Side-chain swaps in a minibinder against an Actinomycetota protein

The target was an unannotated protein from Actinomycetota, or possibly one domain of it: MLKGRRMAFDYGDARIGIAISDMDGLLAVPLATVKNVLETRENELRALVAEYSPIHLYVGRPLHLSGKEGESSAKAQAFSELLKDITGIPVSLIDERLSTVSAARALKEAGRTAKQARKVIDEAAAVEILEMALNAEKAKR

The starting binder was an 88-residue minibinder: MPSEEKKRALQMLREFLYEIQTSPNPEEVVRERLREIRRFVDEHGDKFDEEDRREIEFFREFITRFYRRFRAFRRAGRRFFRRLLRRR

The predicted pose of the binder on its target:
Amino acid sequence: MLKGRRMAFDYGDARIGIAISDMDGLLAVPLATVKNVLETRENELRALVAEYSPIHLYVGRPLHLSGKEGESSAKAQAFSELLKDITGIPVSLIDERLSTVSAARALKEAGRTAKQARKVIDEAAAVEILEMALNAEKAKR
Amino acid sequence: MPSEEKKRALQMLREFLYEIQTSPNPEEVVRERLREIRRFVDEHGDKFDEEDRREIEFFREFITRFYRRFRAFRRAGRRFFRRLLRRR
């Protein structure tokens, strides 16, 4: 694997959960949650990416059995294009597995409404996305 | 290339992060696992250069920040994690 950090993003309408890796791509940890507010999100995302200088960005692409796959996938695609535009760093989409990210989303949808609960769930989903991405990188080598 | 000891320390941190999210008592996990990781790095100190130590500290800090936010979540979601862990 190339040396350098990776970041992954769990894009949601209200919040974006973010995870980061070590320089060797061996560990993914939760980094932050950014409010998805048009007036502020680009500056916050640009600053965060500039602080850690990742070599590759990953955006989760949801696969839902519930039937809203097309809309959520289109939003993830648009967000990946925004990230590429504002950072200049390569961005890839990662198809989410049902057994990991879908479980976190199901719990969010089941009405866990405490502010800190939602941030933890968003960041945990981003960690799972990043682990999938890192495993895919290792498989290519 | 990361040493085997560095890979092991990062795996210990990965397991720690997982246990914080799944344990019914994450406060105990934080105390025990951070001490265990610190001891491992100290015992194998000659296998960790300055960059390695900065990386390990970087992740310890992020996991600690996550735990602090998790403490607020813990009160709201403790019943949730126990229910999830009991699923058949």
């Amino acid at each position: 694997m190339l040396k350098g950090r990776r970041m992954a993003f769990d894009y949601g309408d209200a919040r974006i959960g973010i995870a980061i890796s070590d320089m060797d791509g061996l560990l993914a940890v939760p980094l932050a949650t950014v409010k998805n507010v048009l007036e502020t999100r680009e500056n916050e995302l640009r600053a965060l990416v500039a602080e850690y200088s990742p070599i590759h960005l990953y955006v989760g692409r949801p696969l839902h059995l519930s039937g809203k796959e097309g809309e959520s996938s289109a939003k993830a695609q648009a967000f990946s294009e925004l990230l590429k535009d504002i950072t200049g760093i390569p961005v890839s989409l990662i198809d989410e597995r049902l057994s990991t990210v879908s479980a976190a989303r199901a719990l969010k949808e089941a009405g866990r409404t405490a502010k800190q609960a939602r941030k933890v769930i968003d960041e945990a989903a981003a960690v799972e996305i990043l682990e999938m991405a890192l495993n895919a990188e290792k498989a290519k080598r | 290339m990361p040493s085997e000891e560095k890979k092991r320390a990062l795996q210990m941190l990965r397991e720690f992060l997982y246990e914080i999210q799944t344990s019914p008592n994450p406060e105990e996990v934080v105390r025990e696992r951070l001490r265990e990781i610190r001891r491992f790095v100290d015992e194998h100190g000659d296998k960790f250069d300055e960059e390695d130590r900065r990386e390990i500290e970087f992740f310890r800090e992020f996991i600690t920040r996550f735990y602090r936010r998790f403490r607020a979540f813990r009160r709201a979601g403790r019943r949730f994690f126990r229910r999830l862990l009991r699923r058949r």

The site centered on target residues 21 to 31, where the acidic Asp22 and Asp24 preceded the hydrophobic Leu26, Leu27, Val29, Pro30 and Leu31. The target also offered Arg5, Tyr52 and a helical surface that included Ala117, Val120, Glu123 and Glu131. The binder met this site mainly through its first and third helices.

All structures and binding effects described here were computed, not measured. Each step made its swaps in the best design so far, called the parent sequence, and was compared with it.

The first step made the swaps Glu4→Pro, Lys6→Arg and Phe62→Asn, and predicted affinity increased. In the first helix, Lys6 had formed a salt bridge with target Asp24, whereas arginine's broader charged group reached Asp22 as well. In the third helix, Phe62 had rested against target Leu31 and Tyr52, while the smaller asparagine only grazed the surface. Position 4 had no lasting contact in either form. Better pairing with the acidic loop was a plausible cause, though no swap was tested alone. All three were carried forward.

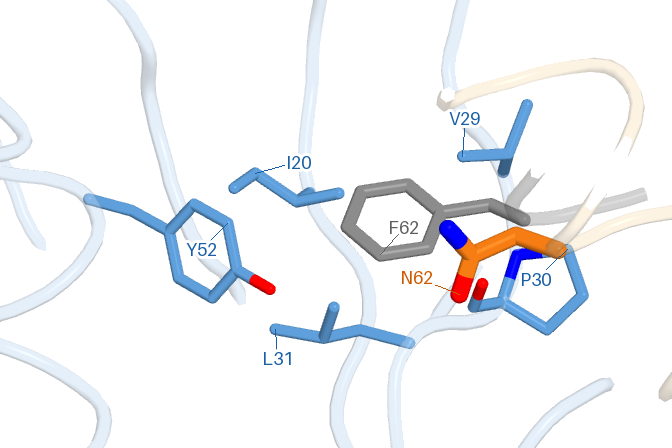
Binder swap Phe62→Asn is shown with the old side chain in gray, the new one in orange, and target Ile20, Val29, Pro30, Leu31 and Tyr52 in blue. Only one of the repeated predictions is pictured each time, with dashes for its possible hydrogen bonds; the text goes by what most predictions agree on, which may be fewer bonds.

With Leu10→Val, Asn62→Gln and Phe73→Asn, computed binding stayed about level. Valine, in the first helix, kept leucine's contacts with target Leu26 and Leu27 but fell short of Asp22. Gln62 settled against target Val29, while Asn73, farther along the third helix, gave up Ala117 and only brushed Gln116. The binder shifted on the target, and small gains and losses may have canceled. The parent sequence was retained.

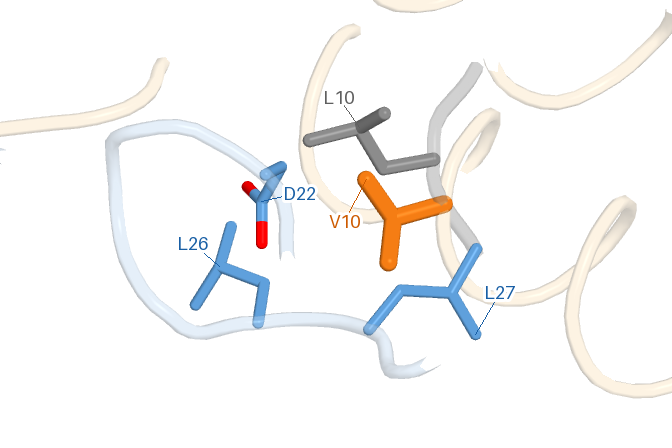
Binder swap Leu10→Val is shown beside target Asp22, Leu26 and Leu27.

Phe66→Leu and Arg69→Gln, both in the third helix, were disfavored by the calculation. Leucine still touched target Pro30 and Val120 but lacked the ring's contact with Glu123. Glutamine lay against Val120 in place of arginine's salt bridge to that same Glu123. Losing hold of this target glutamate probably contributed, and the pair was dropped.

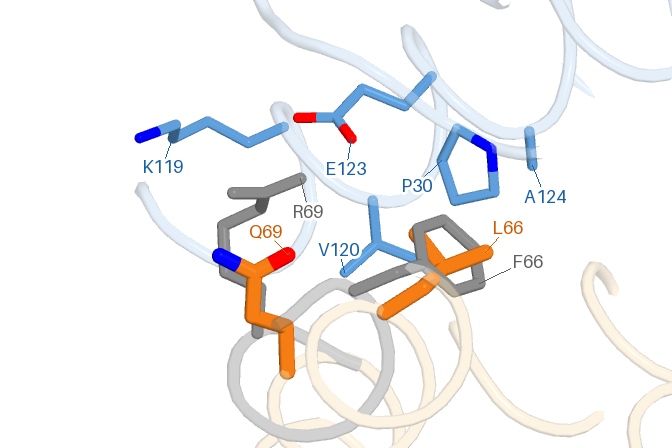
Binder swaps Phe66→Leu and Arg69→Gln appear with target Pro30, Val120 and Glu123.

The next step tried Pro2→Met and Ile63→Leu, and predicted affinity decreased. Methionine, in the binder's opening loop, touched target Asp24 and Leu26 as proline had. Leu63, in the third helix, kept target Val29 and added Pro30. These contacts did not explain the decline, and neither swap was kept.

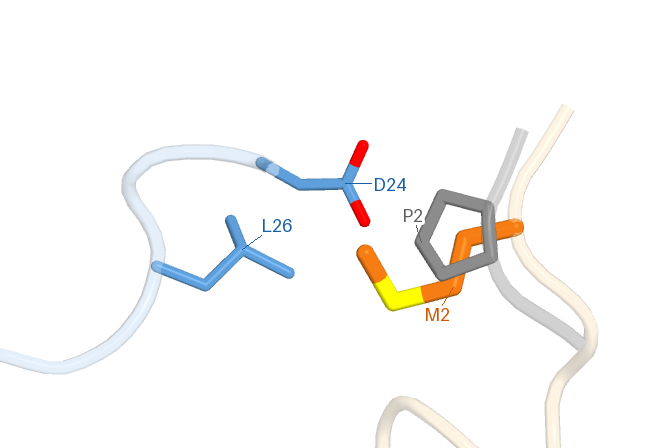
Binder swap Pro2→Met is drawn next to target Asp24 and Leu26.

Phe80→Val and Phe81→Leu left computed binding essentially unchanged. These positions lay toward the end of the third helix, and neither held a steady contact with the target before or after, which fitted the indifference to smaller side chains. The parent sequence stayed in place.

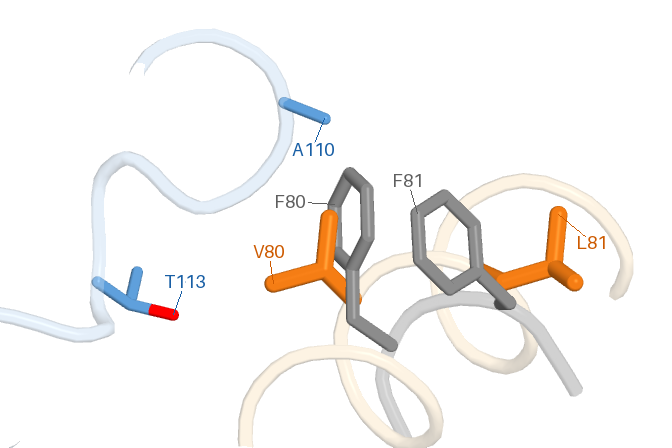
Binder swaps Phe80→Val and Phe81→Leu are shown with target Ala110 and Thr113.

After Lys7→Pro and Leu10→Tyr, computed binding went down. Tyrosine met the same target residues as leucine, and proline lost lysine's faint touch on target Leu26. Nearby, binder Pro2 came away from the target and binder Arg6 lost its bridge to Asp22. Proline, which lacks a backbone hydrogen-bond donor, may have disturbed the first helix, or the bulky ring may have crowded its neighbors. Both swaps were discarded.

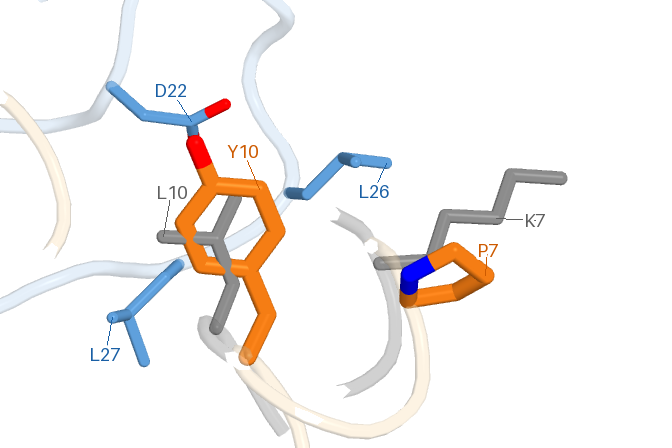
Binder swaps Lys7→Pro and Leu10→Tyr appear beside target Asp22, Leu26 and Leu27.

Glu51→Arg, Phe66→Val and Phe73→Ile came together in the third helix, and predicted affinity decreased sharply. Val66 reached only target Pro30, where phenylalanine had also spanned Val120 and Glu123. Ile73 preserved the contact with target Ala117, and Arg51 skimmed Met23 where glutamate had lacked a stable partner. Binder Arg69 also ended up near the like charge of target Lys119. Like the earlier leucine variant, this rejected design suggested that position 66 needed a large side chain.

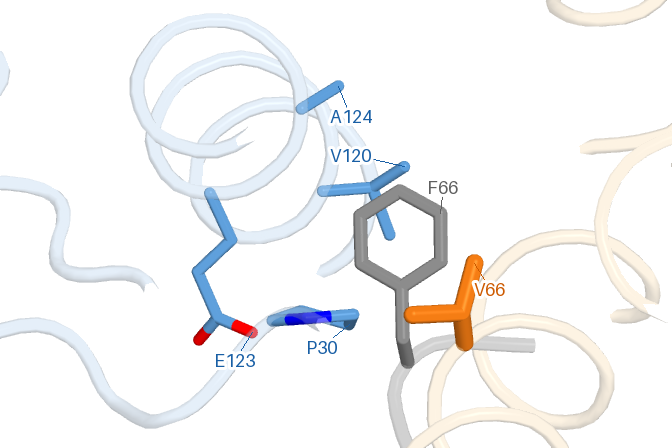
Binder swap Phe66→Val is shown among target Pro30, Val120, Glu123 and Ala124.

The combination of Leu10→Glu, Phe58→Met and Arg65→Phe was strongly disfavored by the calculation and set aside. The binder could not be placed reliably, so only the old contacts offered clues. Leu10 had lain against target Asp22, Leu26 and Leu27, an unpromising setting for a negative charge. In the third helix, Phe58 had covered target Ile20, Leu31 and Tyr52, while Arg65 had scarcely reached Leu31. Either of the first two swaps could have removed important hydrophobic packing.

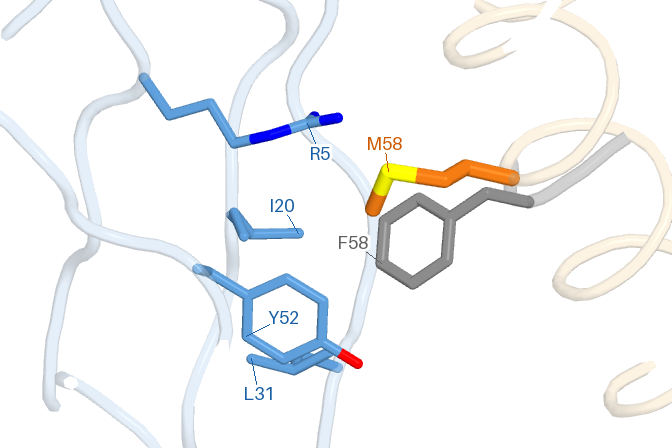
Binder swap Phe58→Met is overlaid on the parent's pose near target Arg5, Ile20, Leu31 and Tyr52.

Pro2→Ile, Glu55→Leu and Phe58→Leu sent computed binding far down, again without a trustworthy model of the complex. Glu55, in the third helix, had formed a salt bridge with target Arg5 and a hydrogen bond to the backbone of Met23, and a leucine side chain could supply neither. Losing the ring at 58, or the proline beside target Asp24 and Leu26, may have added to the cost. The parent sequence stood.

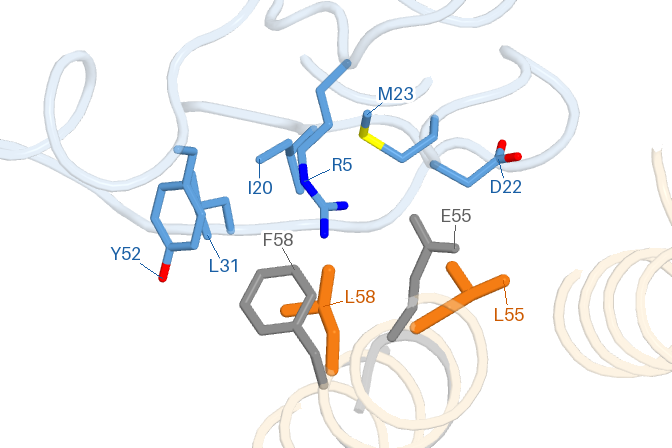
Binder swaps Glu55→Leu and Phe58→Leu are overlaid on the parent's pose with target Arg5, Ile20, Met23 and Tyr52.

When Leu10→Arg was paired with Phe81→Met, predicted affinity decreased steeply. Arg10 kept leucine's contacts and even formed a salt bridge with target Asp22. However, binder Arg6 lost its own bridge to that aspartate and sat near the positive target Lys3, while binder Glu55 lost its hydrogen bond to Met23. Position 81 still had no settled contact. The new salt bridge seemed to have come at the expense of existing interactions, and the swaps were not kept.

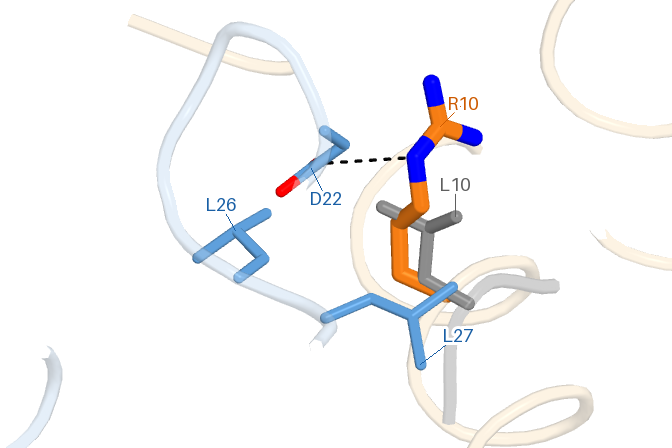
Binder swap Leu10→Arg is drawn with target Asp22, Leu26 and Leu27.

Gln21→Met and Phe59→Met were favored by the calculation. In the first helix, Gln21 had hardly touched target Ala124, whereas methionine found hydrophobic partners in Ala103 and Leu107. In the third helix, Met59 kept phenylalanine's contacts with target Ser21, Asp22, Leu27 and Val29. The binder shifted, its Glu51 pairing with target Lys3 and its Asn62 closing onto Val29. The gain could have come from the new packing at 21, a more flexible fit at 59, or both. The two methionines joined the parent sequence.

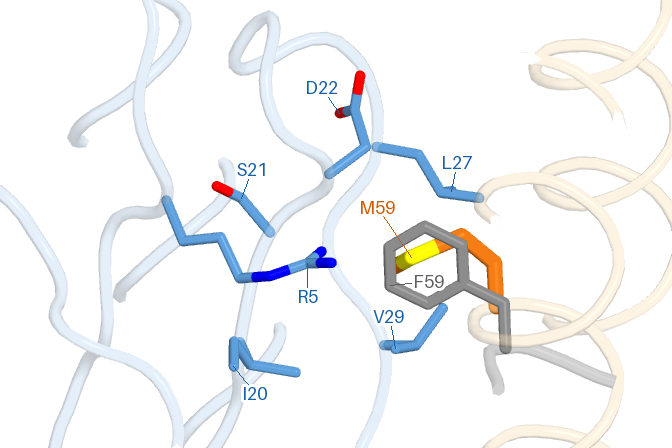
Binder swap Phe59→Met is shown against target Ser21, Asp22, Leu27 and Val29.

Met59→Tyr with Asn62→Lys made little difference to predicted affinity. Tyrosine gained a hydrogen bond to target Arg5 and lost Ser21, while lysine leaned on Val29 as asparagine had. Elsewhere, binder Phe73 reached target Leu107, but binder Glu51 lost its bridge to Lys3. The exchange appeared roughly even and was not adopted.

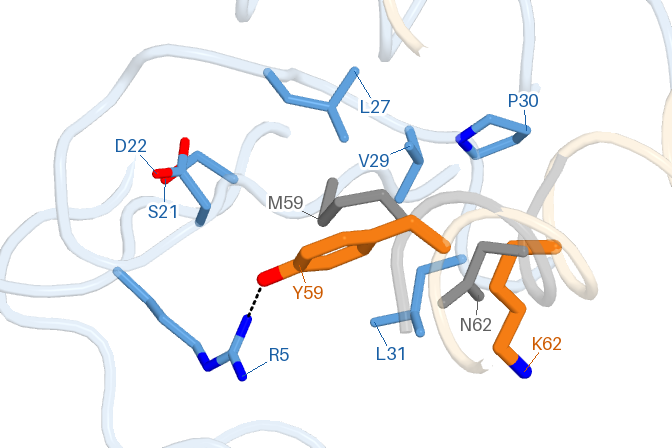
Binder swaps Met59→Tyr and Asn62→Lys appear with target Arg5, Ser21, Asp22, Leu27 and Val29.

Following Leu10→Ile and Asn62→Glu, computed binding held about steady. Isoleucine kept target Leu26 but lost Leu27, and binder Arg14 lost its bridge to target Glu131. Glu62 still lay on target Val29. Position 62 had now accepted either charge, suggesting that this contact asked for little specific chemistry. The parent sequence did not change.

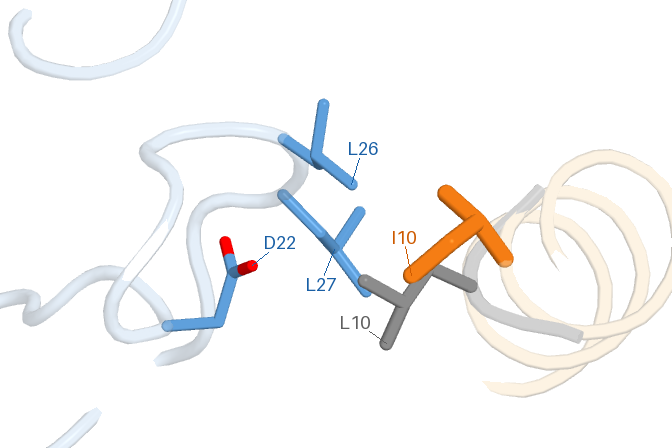
Binder swap Leu10→Ile is shown next to target Asp22, Leu26 and Leu27.

Another step combined Glu55→Leu with Phe58→Tyr, and computed binding went down a long way. No dependable pose emerged, and the pair was discarded. Tyrosine retained the ring that had rested on target Arg5, Ile20 and Tyr52, so suspicion fell on losing glutamate's salt bridge and hydrogen bond. Still, both Leu55 variants also altered position 58, and the added hydroxyl could itself have fitted poorly.

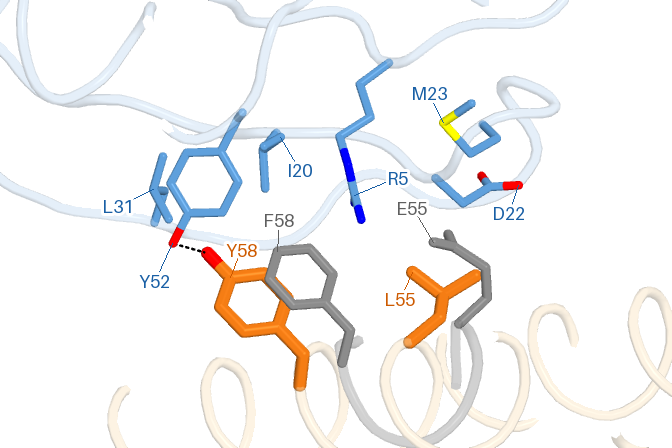
Binder swaps Glu55→Leu and Phe58→Tyr are overlaid on the parent's pose beside target Arg5, Ile20, Met23 and Tyr52.

Leu13→Ile, Leu17→Ile and Phe73→Tyr produced a large decrease in predicted affinity. In the first helix, Ile13 stayed on target Leu27, and position 17 moved from Pro30 to Val29. Tyr73 left target Ala114 and Ala117 for Gln116 and Lys119, hydrogen bonding to the lysine. The contacts did not account for so large a loss, although isoleucine branches close to the backbone and may have suited these helix positions less well. None of the swaps was retained.

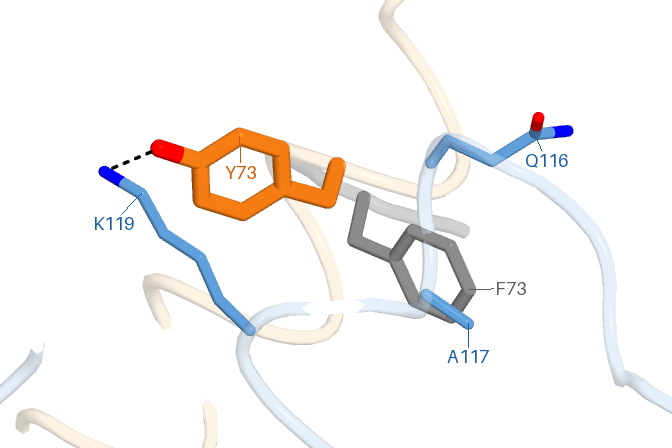
Binder swap Phe73→Tyr is shown near target Gln116, Ala117 and Lys119, with the old binder overlaid on the new pose.

With Glu55→Asp and Phe73→Glu, computed binding went up. The shorter aspartate preserved the bridge to target Arg5 and the hydrogen bond to Met23, and added packing against Asp22 despite their like charges. Glu73 traded target Ala114 for Gln116, stayed on Ala117 and accepted a hydrogen bond from its backbone, which phenylalanine could not do. Either swap might have outweighed the loss of binder Glu51's bridge to target Lys3. Both were carried forward.

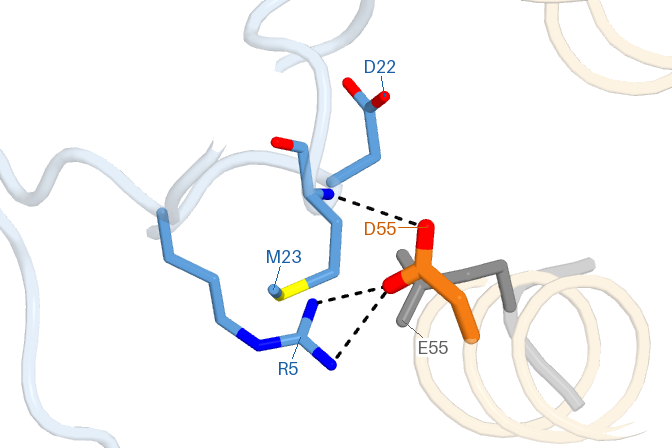
Binder swap Glu55→Asp is drawn with target Arg5, Asp22 and Met23.

That design was the best overall, with predicted binding far better than at the start. It carried Glu4→Pro, Lys6→Arg, Gln21→Met, Glu55→Asp, Phe59→Met, Phe62→Asn and Phe73→Glu, giving this sequence: MPSPERKRALQMLREFLYEIMTSPNPEEVVRERLREIRRFVDEHGDKFDEEDRRDIEFMRENITRFYRRFRAERRAGRRFFRRLLRRR

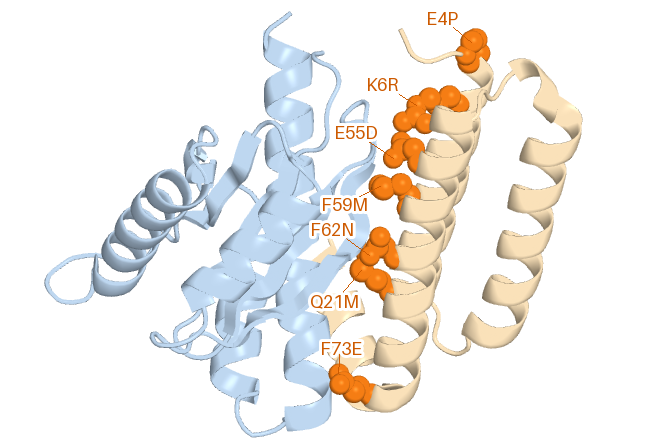
The whole final complex is shown with the target in pale blue, the binder in pale orange, and side chains that differ from the start as orange spheres.

For this target, the predictions favored a hydrophobic center with well-placed charges around it, though each positional preference was inferred from grouped swaps. The center used binder leucines at 10, 13 and 17, with Met59 and Ile63, to cover target Leu26, Leu27, Val29 and Pro30. Phenylalanine was preferred at binder position 58, against target Ile20 and Tyr52, and at 66, spanning Pro30 and Val120. Around these, binder Arg6 paired with target Asp22 and Asp24, Arg14 with Glu131, and Arg69 with Glu123. An acid at binder position 55 engaged target Arg5 and the Met23 backbone, and another at 73 met the Ala117 backbone. Binder position 62 accepted varied polar side chains, while the role of Met21 remained uncertain because its contacts did not persist in the final model.

The calculations argued against designs that put a charge or a bulky ring at binder position 10, proline at 7, or isoleucines at 13 and 17. They likewise disfavored those that removed the acid at 55, replaced Phe58 or shrank Phe66.